# Tuning a nanobody against a HigA2-like helix-turn-helix protein

The most distinctive residue at this site was a glutamate, sitting among the leucines and alanines of a helix. It belonged to the target, a HigA2-like helix-turn-helix domain-containing protein from Hyphomicrobiales. Every structure and binding outcome here was predicted by computer, and none was measured.

Target sequence: MKKPTSTKSSGNVFADLGLPNADEHLIKAEIVLGIAARIKSKGLTQAQASKLIGLAQPDVSKLLRGQFGGYSYERLFGFLVALGERVKIEVSDAKTKKQARVELEMS

Starting nanobody (VHH): QLQLVESGGGLVQAGGSLRLSCTASGSTNLMGWFRQGPGKEREFVAVILIILDVTYYVDSVKGRFTISRDNAKNTLYLQMNSLKSEDTAVYYCAATLTGRIGGGYYWGKGTRVTVSS

Backbone model:
């Protein structure tokens, strides 16, 4: 089966919507998806997740409903670690100026 | 490896409604709809971030199109109301694999929507 090879979206839905800092927003969204997936896989209620990650339960609810733009990468990574995820940061030479950016890979 | 099957396209008069469906063969974090009109490039229409249950729409369809999902059937719907001739396009279901929402999309084969004036 062939995939269509032509797509004119940026590959970033937030850029397609015209949001400022769309690349940063996408990275934070992917971290939050990881947080949500881990909460689900561990069978945690929002109250249990609240205690584990150190956020009040209403803030956990807001985070999981997509209100994450005010959180730094540091805080979001901290939530992943509190949920038992390993966060490894790799810094390498960019081969082009376009590649000189922050990227996230969730395994 | 992810397979997406769309249905529900057809011919409809302006002002009418259609409901598109897309069934995914496996789990994904993002499902959505893009469309490609005659002589145009594929453009974003609507998306849901599944775990977060958060939806986004392109401005031109806000208030007219609604995305929804049946989790038990792994099926995404697009309810299209108040259709306009400019909505004429092949509508493609899109999805990402688990763990990514910005690394590109897997695509269905598309379903054609024609809105006559």
């Amino acid at each position: 089966m062939k995939k269509p090879t032509s797509t004119k979206s940026s590959g970033n839905v937030f850029a397609d919507l015209g949001l400022p800092n769309a690349d940063e927003h996408l990275i934070k969204a992917e971290i939050v998806l990881g947080i949500a997936a881990r909460i689900k896989s561990k069978g945690l209620t929002q109250a249990q997740a609240s205690k584990l990650i150190g956020l009040a339960q209403p803030d956990v609810s807001k985070l999981l409903r997509g209100q994450f733009g005010g959180y730094s990468y540091e805080r979001l990574f901290g939530f992943l670690v509190a949920l038992g995820e390993r966060v490894k940061i790799e810094v390498s030479d960019a081969k082009t100026k376009k590649q000189a950016r922050v990227e996230l890979e969730m395994s | 490896q992810l397979q997406l099957v769309e249905s529900g396209g057809g011919l409809v008069q302006a002002g009418g409604s259609l409901r598109l469906s897309c069934t995914a063969s496996g789990s994904t974090n993002l499902m959505g709809w893009f469309r490609q009109g005659p002589g145009k490039e594929r453009e974003f229409v609507a998306v849901i971030l599944i775990i977060l249950d958060v939806t986004y729409y392109v401005d031109s369809v806000k208030g007219r199109f609604t995305i929804s999902r049946d989790n038990a059937k792994n099926t995404l719907y697009l309810q299209m109301n108040s259709l306009k001739s400019e909505d004429t396009a092949v509508y493609y279901c899109a999805a990402t694999l688990t763990g990514r929402i910005g690394g590109g999309y897997y695509w269905g084969k598309g379903t054609r929507v024609t809105v006559s004036s």

Numbering runs sequentially along each chain, without an antibody scheme, and residues belong to the binder unless marked as the target's.

In the starting model that glutamate, target E30, formed a salt bridge with R100 and hydrogen bonds with the backbone of I101 and G102. Elsewhere, F44 lay against target V13, D16 and L17. Each variant was built on the parent sequence, meaning the best design up to that point, and compared with it.

## 1. V54A, G103N, G104P

V54 rested against target R65, G103 grazed target G11, and G104 had no steady partner. With all three replaced, predicted binding was weaker. The model settled on no reliable pose, so the loss could not be traced to one substitution.

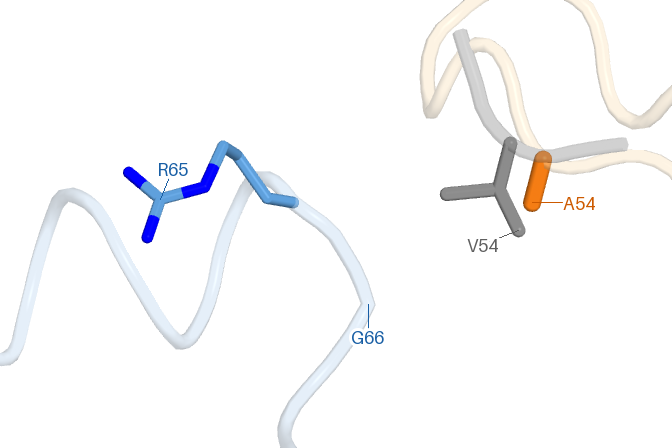
V54A near target R65 and G66, with the old side chain gray, the new one orange and target residues blue. Here and below, any dashes link polar atoms that lie close in one sampled model; the text follows the consensus of the predictions, so the two can differ.

## 2. V54A, I101L, G103A

Alanines at 54 and 103 accompanied a change to I101, which nestled among target L26, A29, E30 and L33. Computed binding went down. Leucine kept those partners and the backbone hydrogen bond, while A54 only brushed target R65. New packing also appeared elsewhere, so the contacts did not clearly explain the decline.

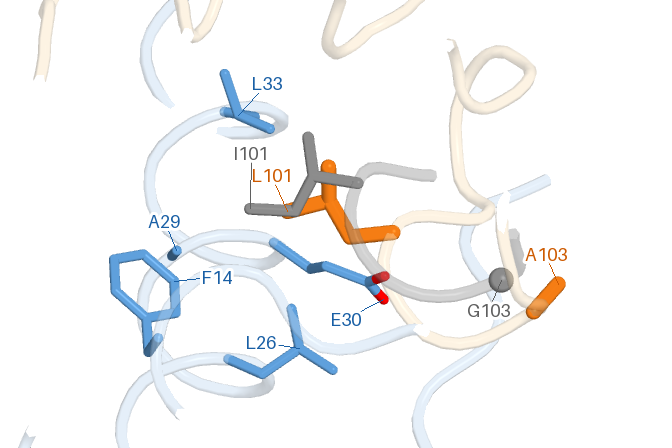
I101L and G103A with target F14, L26, A29, E30 and L33.

## 3. V54I, Y56E, G103I

Y56, whose ring lay on target F14 and L17, became glutamate, while V54 and G103 became isoleucines. Predicted affinity decreased sharply, and no dependable complex emerged. A charge against that hydrophobic pair was one plausible cause, though the isoleucines may have contributed.

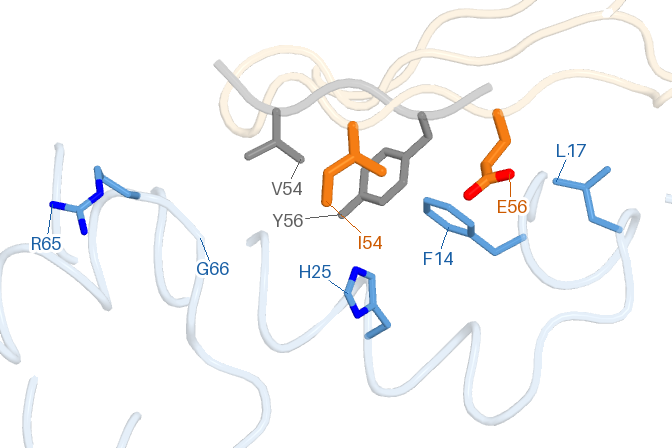
V54I and Y56E with target F14, L17, H25, R65 and G66.

## 4. Y56N, G103E, Y106R

The same tyrosine became asparagine, and charges replaced G103, beside target G11, and Y106, which had no stable contact. The combination was predicted to be very damaging. The binder could not be placed with confidence, perhaps partly because asparagine covered too little hydrophobic surface.

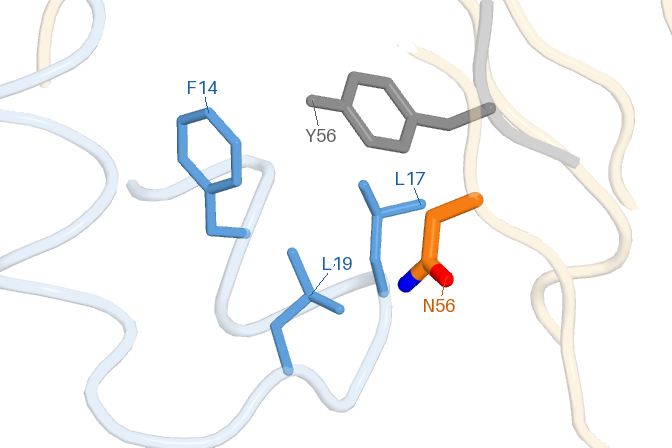
Y56N with target F14, L17 and L19.

## 5. Y56R, R100Y, G103A

This variant exchanged both the Y56 ring and R100, the salt-bridge partner of target E30, and added a methyl group at 103. Predicted binding was far weaker, with no trustworthy pose. Losing either the aromatic packing or the charge pair could have been responsible.

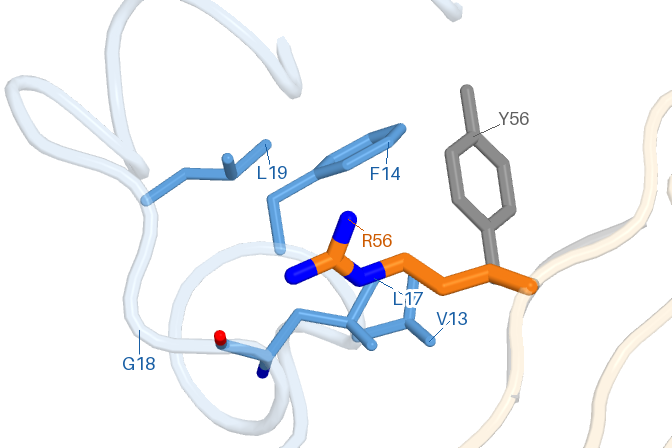
Y56R laid onto the parent's pose, with target V13, F14, L17, G18 and L19.

## 6. L52Y

L52 sat against a hydrophobic cluster formed by target V32, L33 and L64. With tyrosine there, predicted affinity decreased and the binding geometry became uncertain. The cluster probably suited a compact aliphatic side chain better than a long ring with a polar tip.

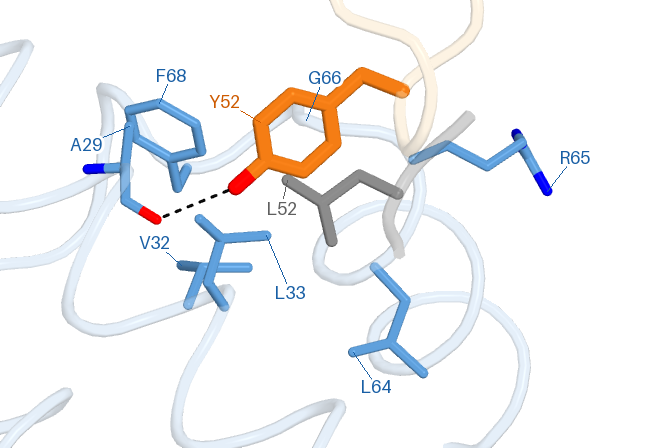
L52Y amid target residues including V32, L33, L64 and F68.

## 7. I51K

I51 leaned on target A36. Lysine was predicted to be tolerated, with binding about level, and the parent sequence was kept. K51 only skimmed target L33, and V54 lost its packing against target R65. Position 51 may have been exposed enough for the charge to reach solvent.

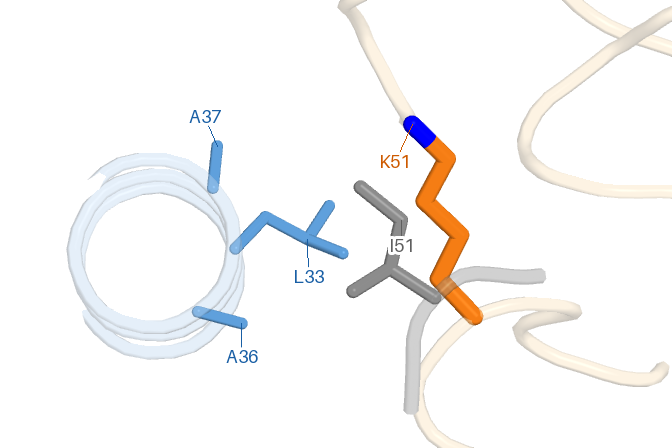
I51K with target L33, A36 and A37.

## 8. G99W

G99 made only glancing contact with target M106. Computed binding fell steeply with tryptophan, and no convincing pose remained. There may have been no room for the large ring, or the loop may have needed glycine's backbone freedom.

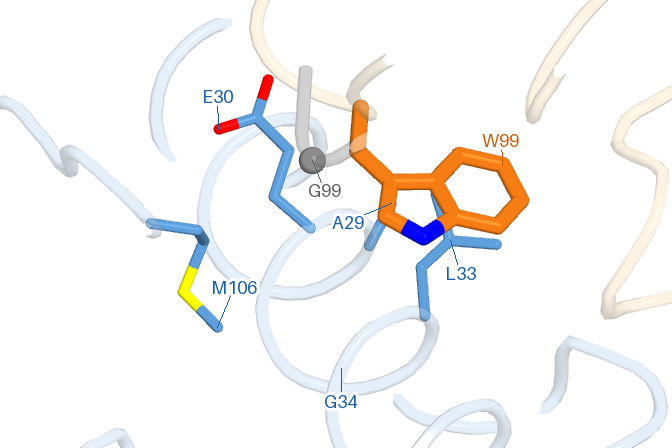
G99W laid onto the parent's pose, with target A29, E30, L33, G34 and M106.

## 9. Y106W

Y106 had no lasting contact with the target. Enlarging it left predicted affinity essentially unchanged, and the substitution was not carried forward. W106 did reach target K3 and P4, but packing against a probably flexible terminus seemed to be worth little.

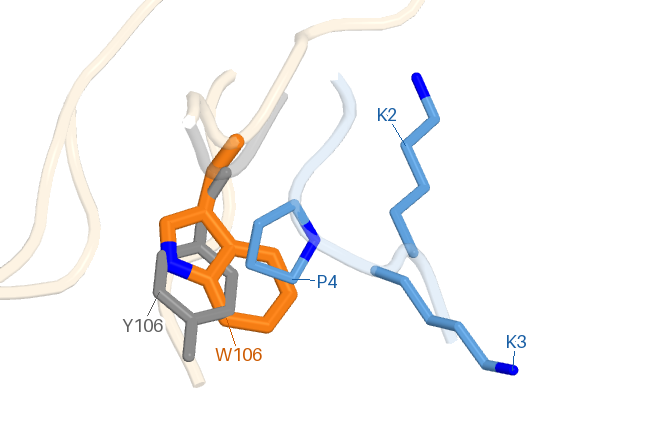
Y106W with target K2, K3 and P4.

## 10. L49D, I51Q, V54D

Three aliphatic residues turned polar: L49, just touching target F14; I51, on target A36; and V54, on target R65. Predicted binding was much weaker, and the complex was poorly defined. Since position 51 had accepted lysine, the cost of burying the aspartates seemed the likelier cause.

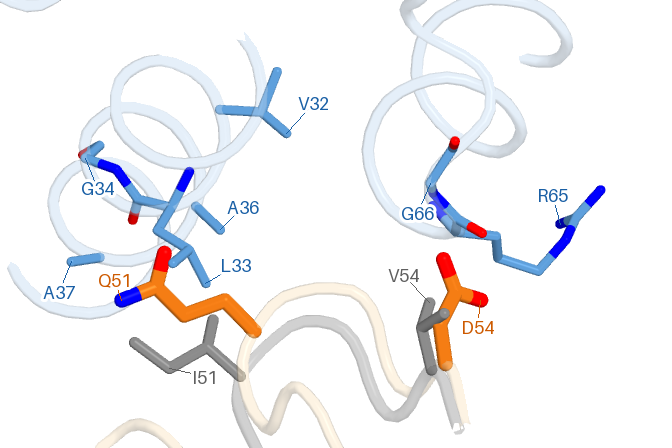
I51Q and V54D laid onto the parent's pose, with target residues including L33, A36 and R65.

## 11. Y105T

Y105 lightly touched target S9, G11 and V13. Threonine was predicted to be highly damaging, leaving no reliable pose. Such faint contacts hardly explained the size of the loss, although the ring may have supported the binder's own loop.

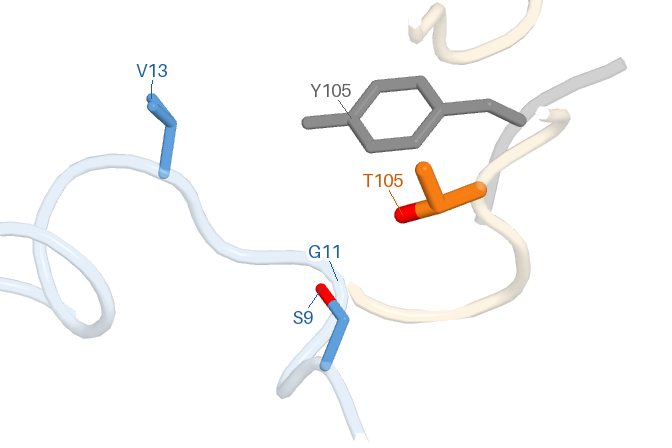
Y105T with target S9, G11 and V13.

## 12. N29L

N29 sat just within reach of target L33. On changing it to leucine, computed binding dropped a long way and the model found no firm placement. Despite its hydrophobic neighbour, this position apparently favored a polar group, possibly to maintain the loop's shape.

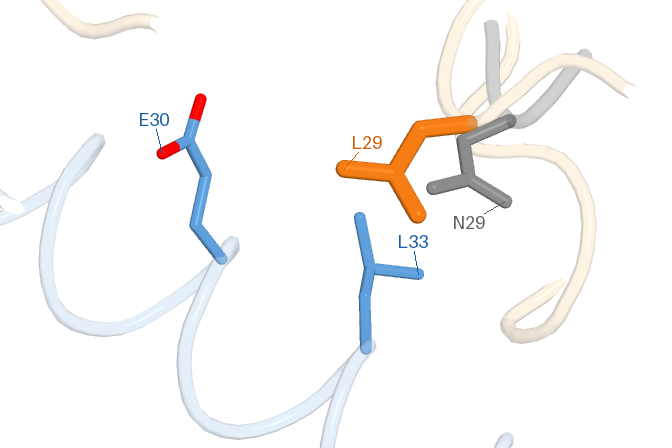
N29L with target E30 and L33.

## 13. I51L, V54A, G104P

I51 had been contacting target A36 and V54 target R65, while G104 had no regular partner. Predicted affinity increased, and this variant became the parent sequence.

L51 lay against target L33 and A37, A54 grazed target R65 and G66, and P104 made no steady contact. Further off, L30 picked up target V13, and Y105 hydrogen-bonded to target D16 and the backbone of target V13. Proline may have stiffened the loop carrying Y105, but no substitution was isolated. V54A and G104P had also appeared in variant 1, suggesting that G103N hurt there, I51L helped here, or both.

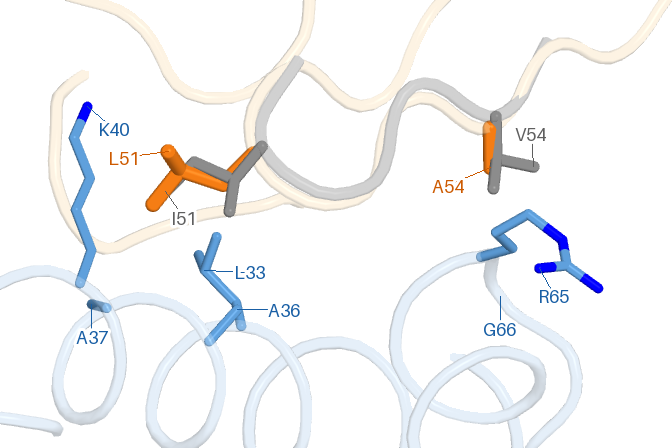
I51L and V54A with target L33, A36, A37, K40, R65 and G66.

## 14. Y56K, G102P, Y105D

Y56 covered target F14 and L17, the G102 backbone bonded to target E30, and Y105 lay on target S9 and G11 while making its new hydrogen bonds. Replacing all three made predicted binding far weaker, with no credible pose. Each was suspect: proline has no backbone NH to donate, and both rings gave way to charges.

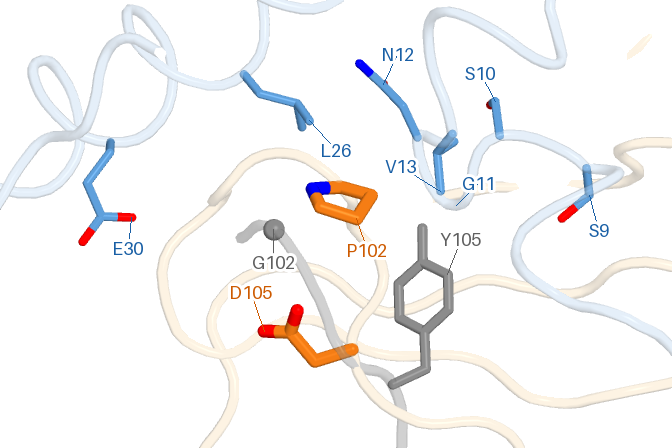
Y105D and G102P with target S9 to V13, L26 and E30.

## 15. N29E

In the current parent sequence, N29 rested on target L33. Glutamate was predicted to be advantageous and was carried forward. E29 kept that contact and L52 regained its own with target L33, while Y105 lost its bond to target D16. These shifts did not fully explain the gain. Unlike leucine, glutamate may have offered methylenes for packing while keeping a polar end.

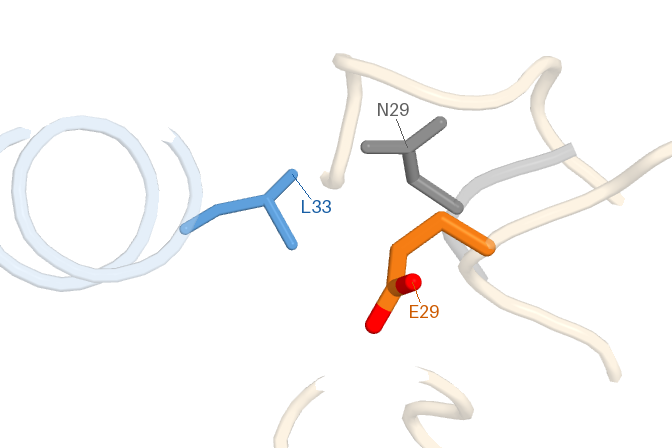
N29E with target L33.

## 16. D53G, T96N, L97T

None of D53, T96 and L97 touched the target consistently. Computed binding went up, and all three substitutions entered the parent sequence.

The new residues made no steady contacts either. However, V47 gained target L17, L49 settled onto target F14, and L52 traded target L33 for G66, while Y56 let go of target L17. The benefit was probably indirect, through loop shape, and could not be assigned to one substitution.

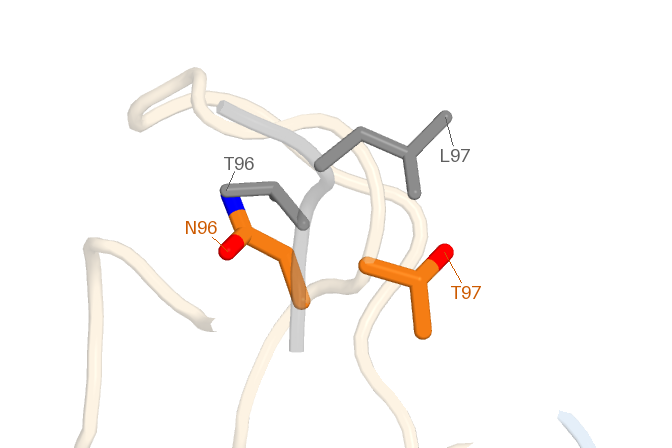
L97T and T96N, with no target residue close enough to be drawn.

## 17. Y56H

By this stage Y56 sat against target F14, L19 and H25, and hydrogen-bonded to the last of these. Predicted affinity decreased greatly with histidine. H56 touched target F14 and L17 but lacked that bond, and R42, F44 and V47 each lost some packing. The smaller, more polar ring probably could not span the patch as tyrosine had.

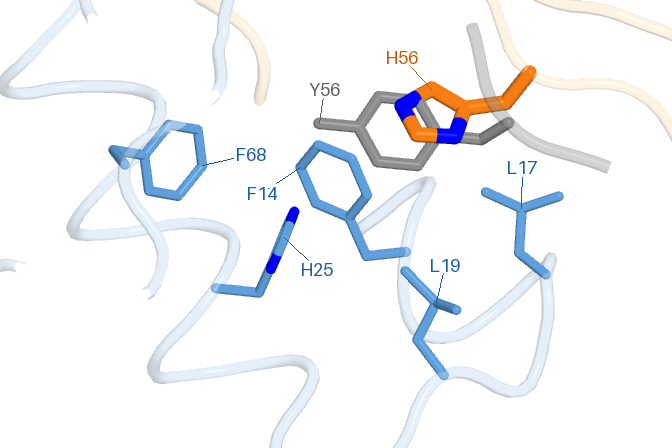
Y56H with target F14, L17, L19, H25 and F68.

## 18. E29S, L49D, Y56F

E29 lay on target L33, L49 on target F14, and Y56 held its bond to target H25. Together the substitutions were predicted to be severely damaging, and the pose was unresolved. Phenylalanine lacked the hydroxyl, but the charge beside target F14 or the shorter residue at 29 could equally have mattered.

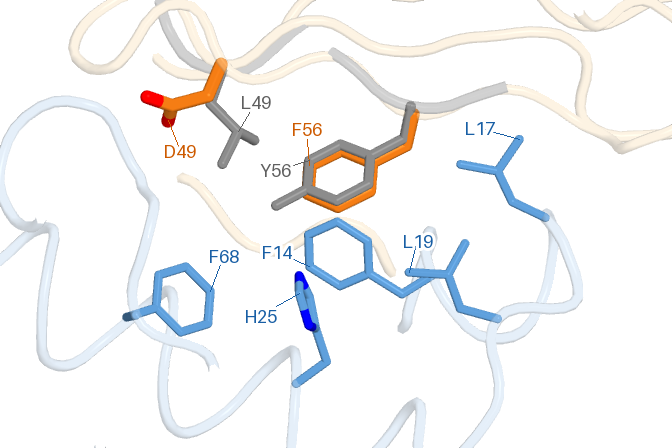
Y56F and L49D laid onto the parent's pose, with target F14, L17, L19, H25 and F68.

## The resulting design and what the predictions favored

Variant 16 was the best overall, carrying N29E, I51L, D53G, V54A, T96N, L97T and G104P. Its predicted binding was far stronger than the starting nanobody's, and its interface was modelled with confidence.

Final sequence: QLQLVESGGGLVQAGGSLRLSCTASGSTELMGWFRQGPGKEREFVAVILILLGATYYVDSVKGRFTISRDNAKNTLYLQMNSLKSEDTAVYYCAANTTGRIGGPYYWGKGTRVTVSS

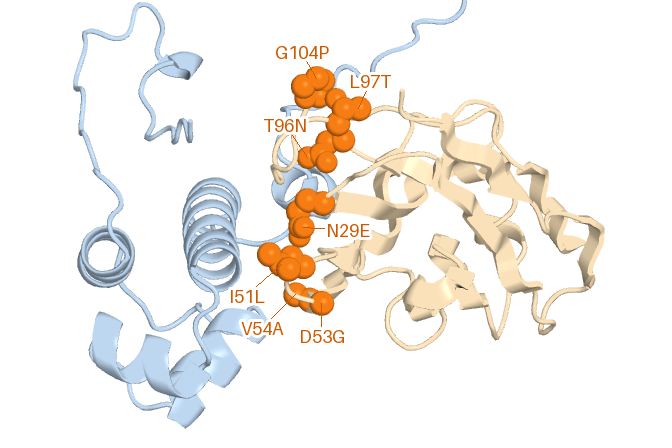
The whole final complex, with the target pale blue, the binder pale orange and side chains that differ from the start as orange spheres.

The predictions favored hydrophobic cover for two target patches. F44, V47, L49 and Y56 covered the region of target V13, F14, L17 and L19, while the aliphatic L51, L52 and I101 covered the helical face around target V32 and L33. Target E30 stayed paired with R100 and the backbone of I101 and G102, although these positions were only ever changed in combinations.

Single substitutions gave the clearest preferences: tyrosine at 56 over histidine, tyrosine at 105 over threonine, leucine at 52 over tyrosine, glycine at 99 over tryptophan, and glutamate at 29 over asparagine or leucine. Positions 51 and 106 were more forgiving, and residues away from the contacts were worth varying. G103 ended up in a backbone hydrogen bond with target G11, and every combination that replaced it lowered predicted binding.

Overall, the predictions favored keeping both tyrosines and avoiding extra bulk at 52 and 99, leucine at 29 and, less certainly, charges at 49 and 56 or any side chain at 103.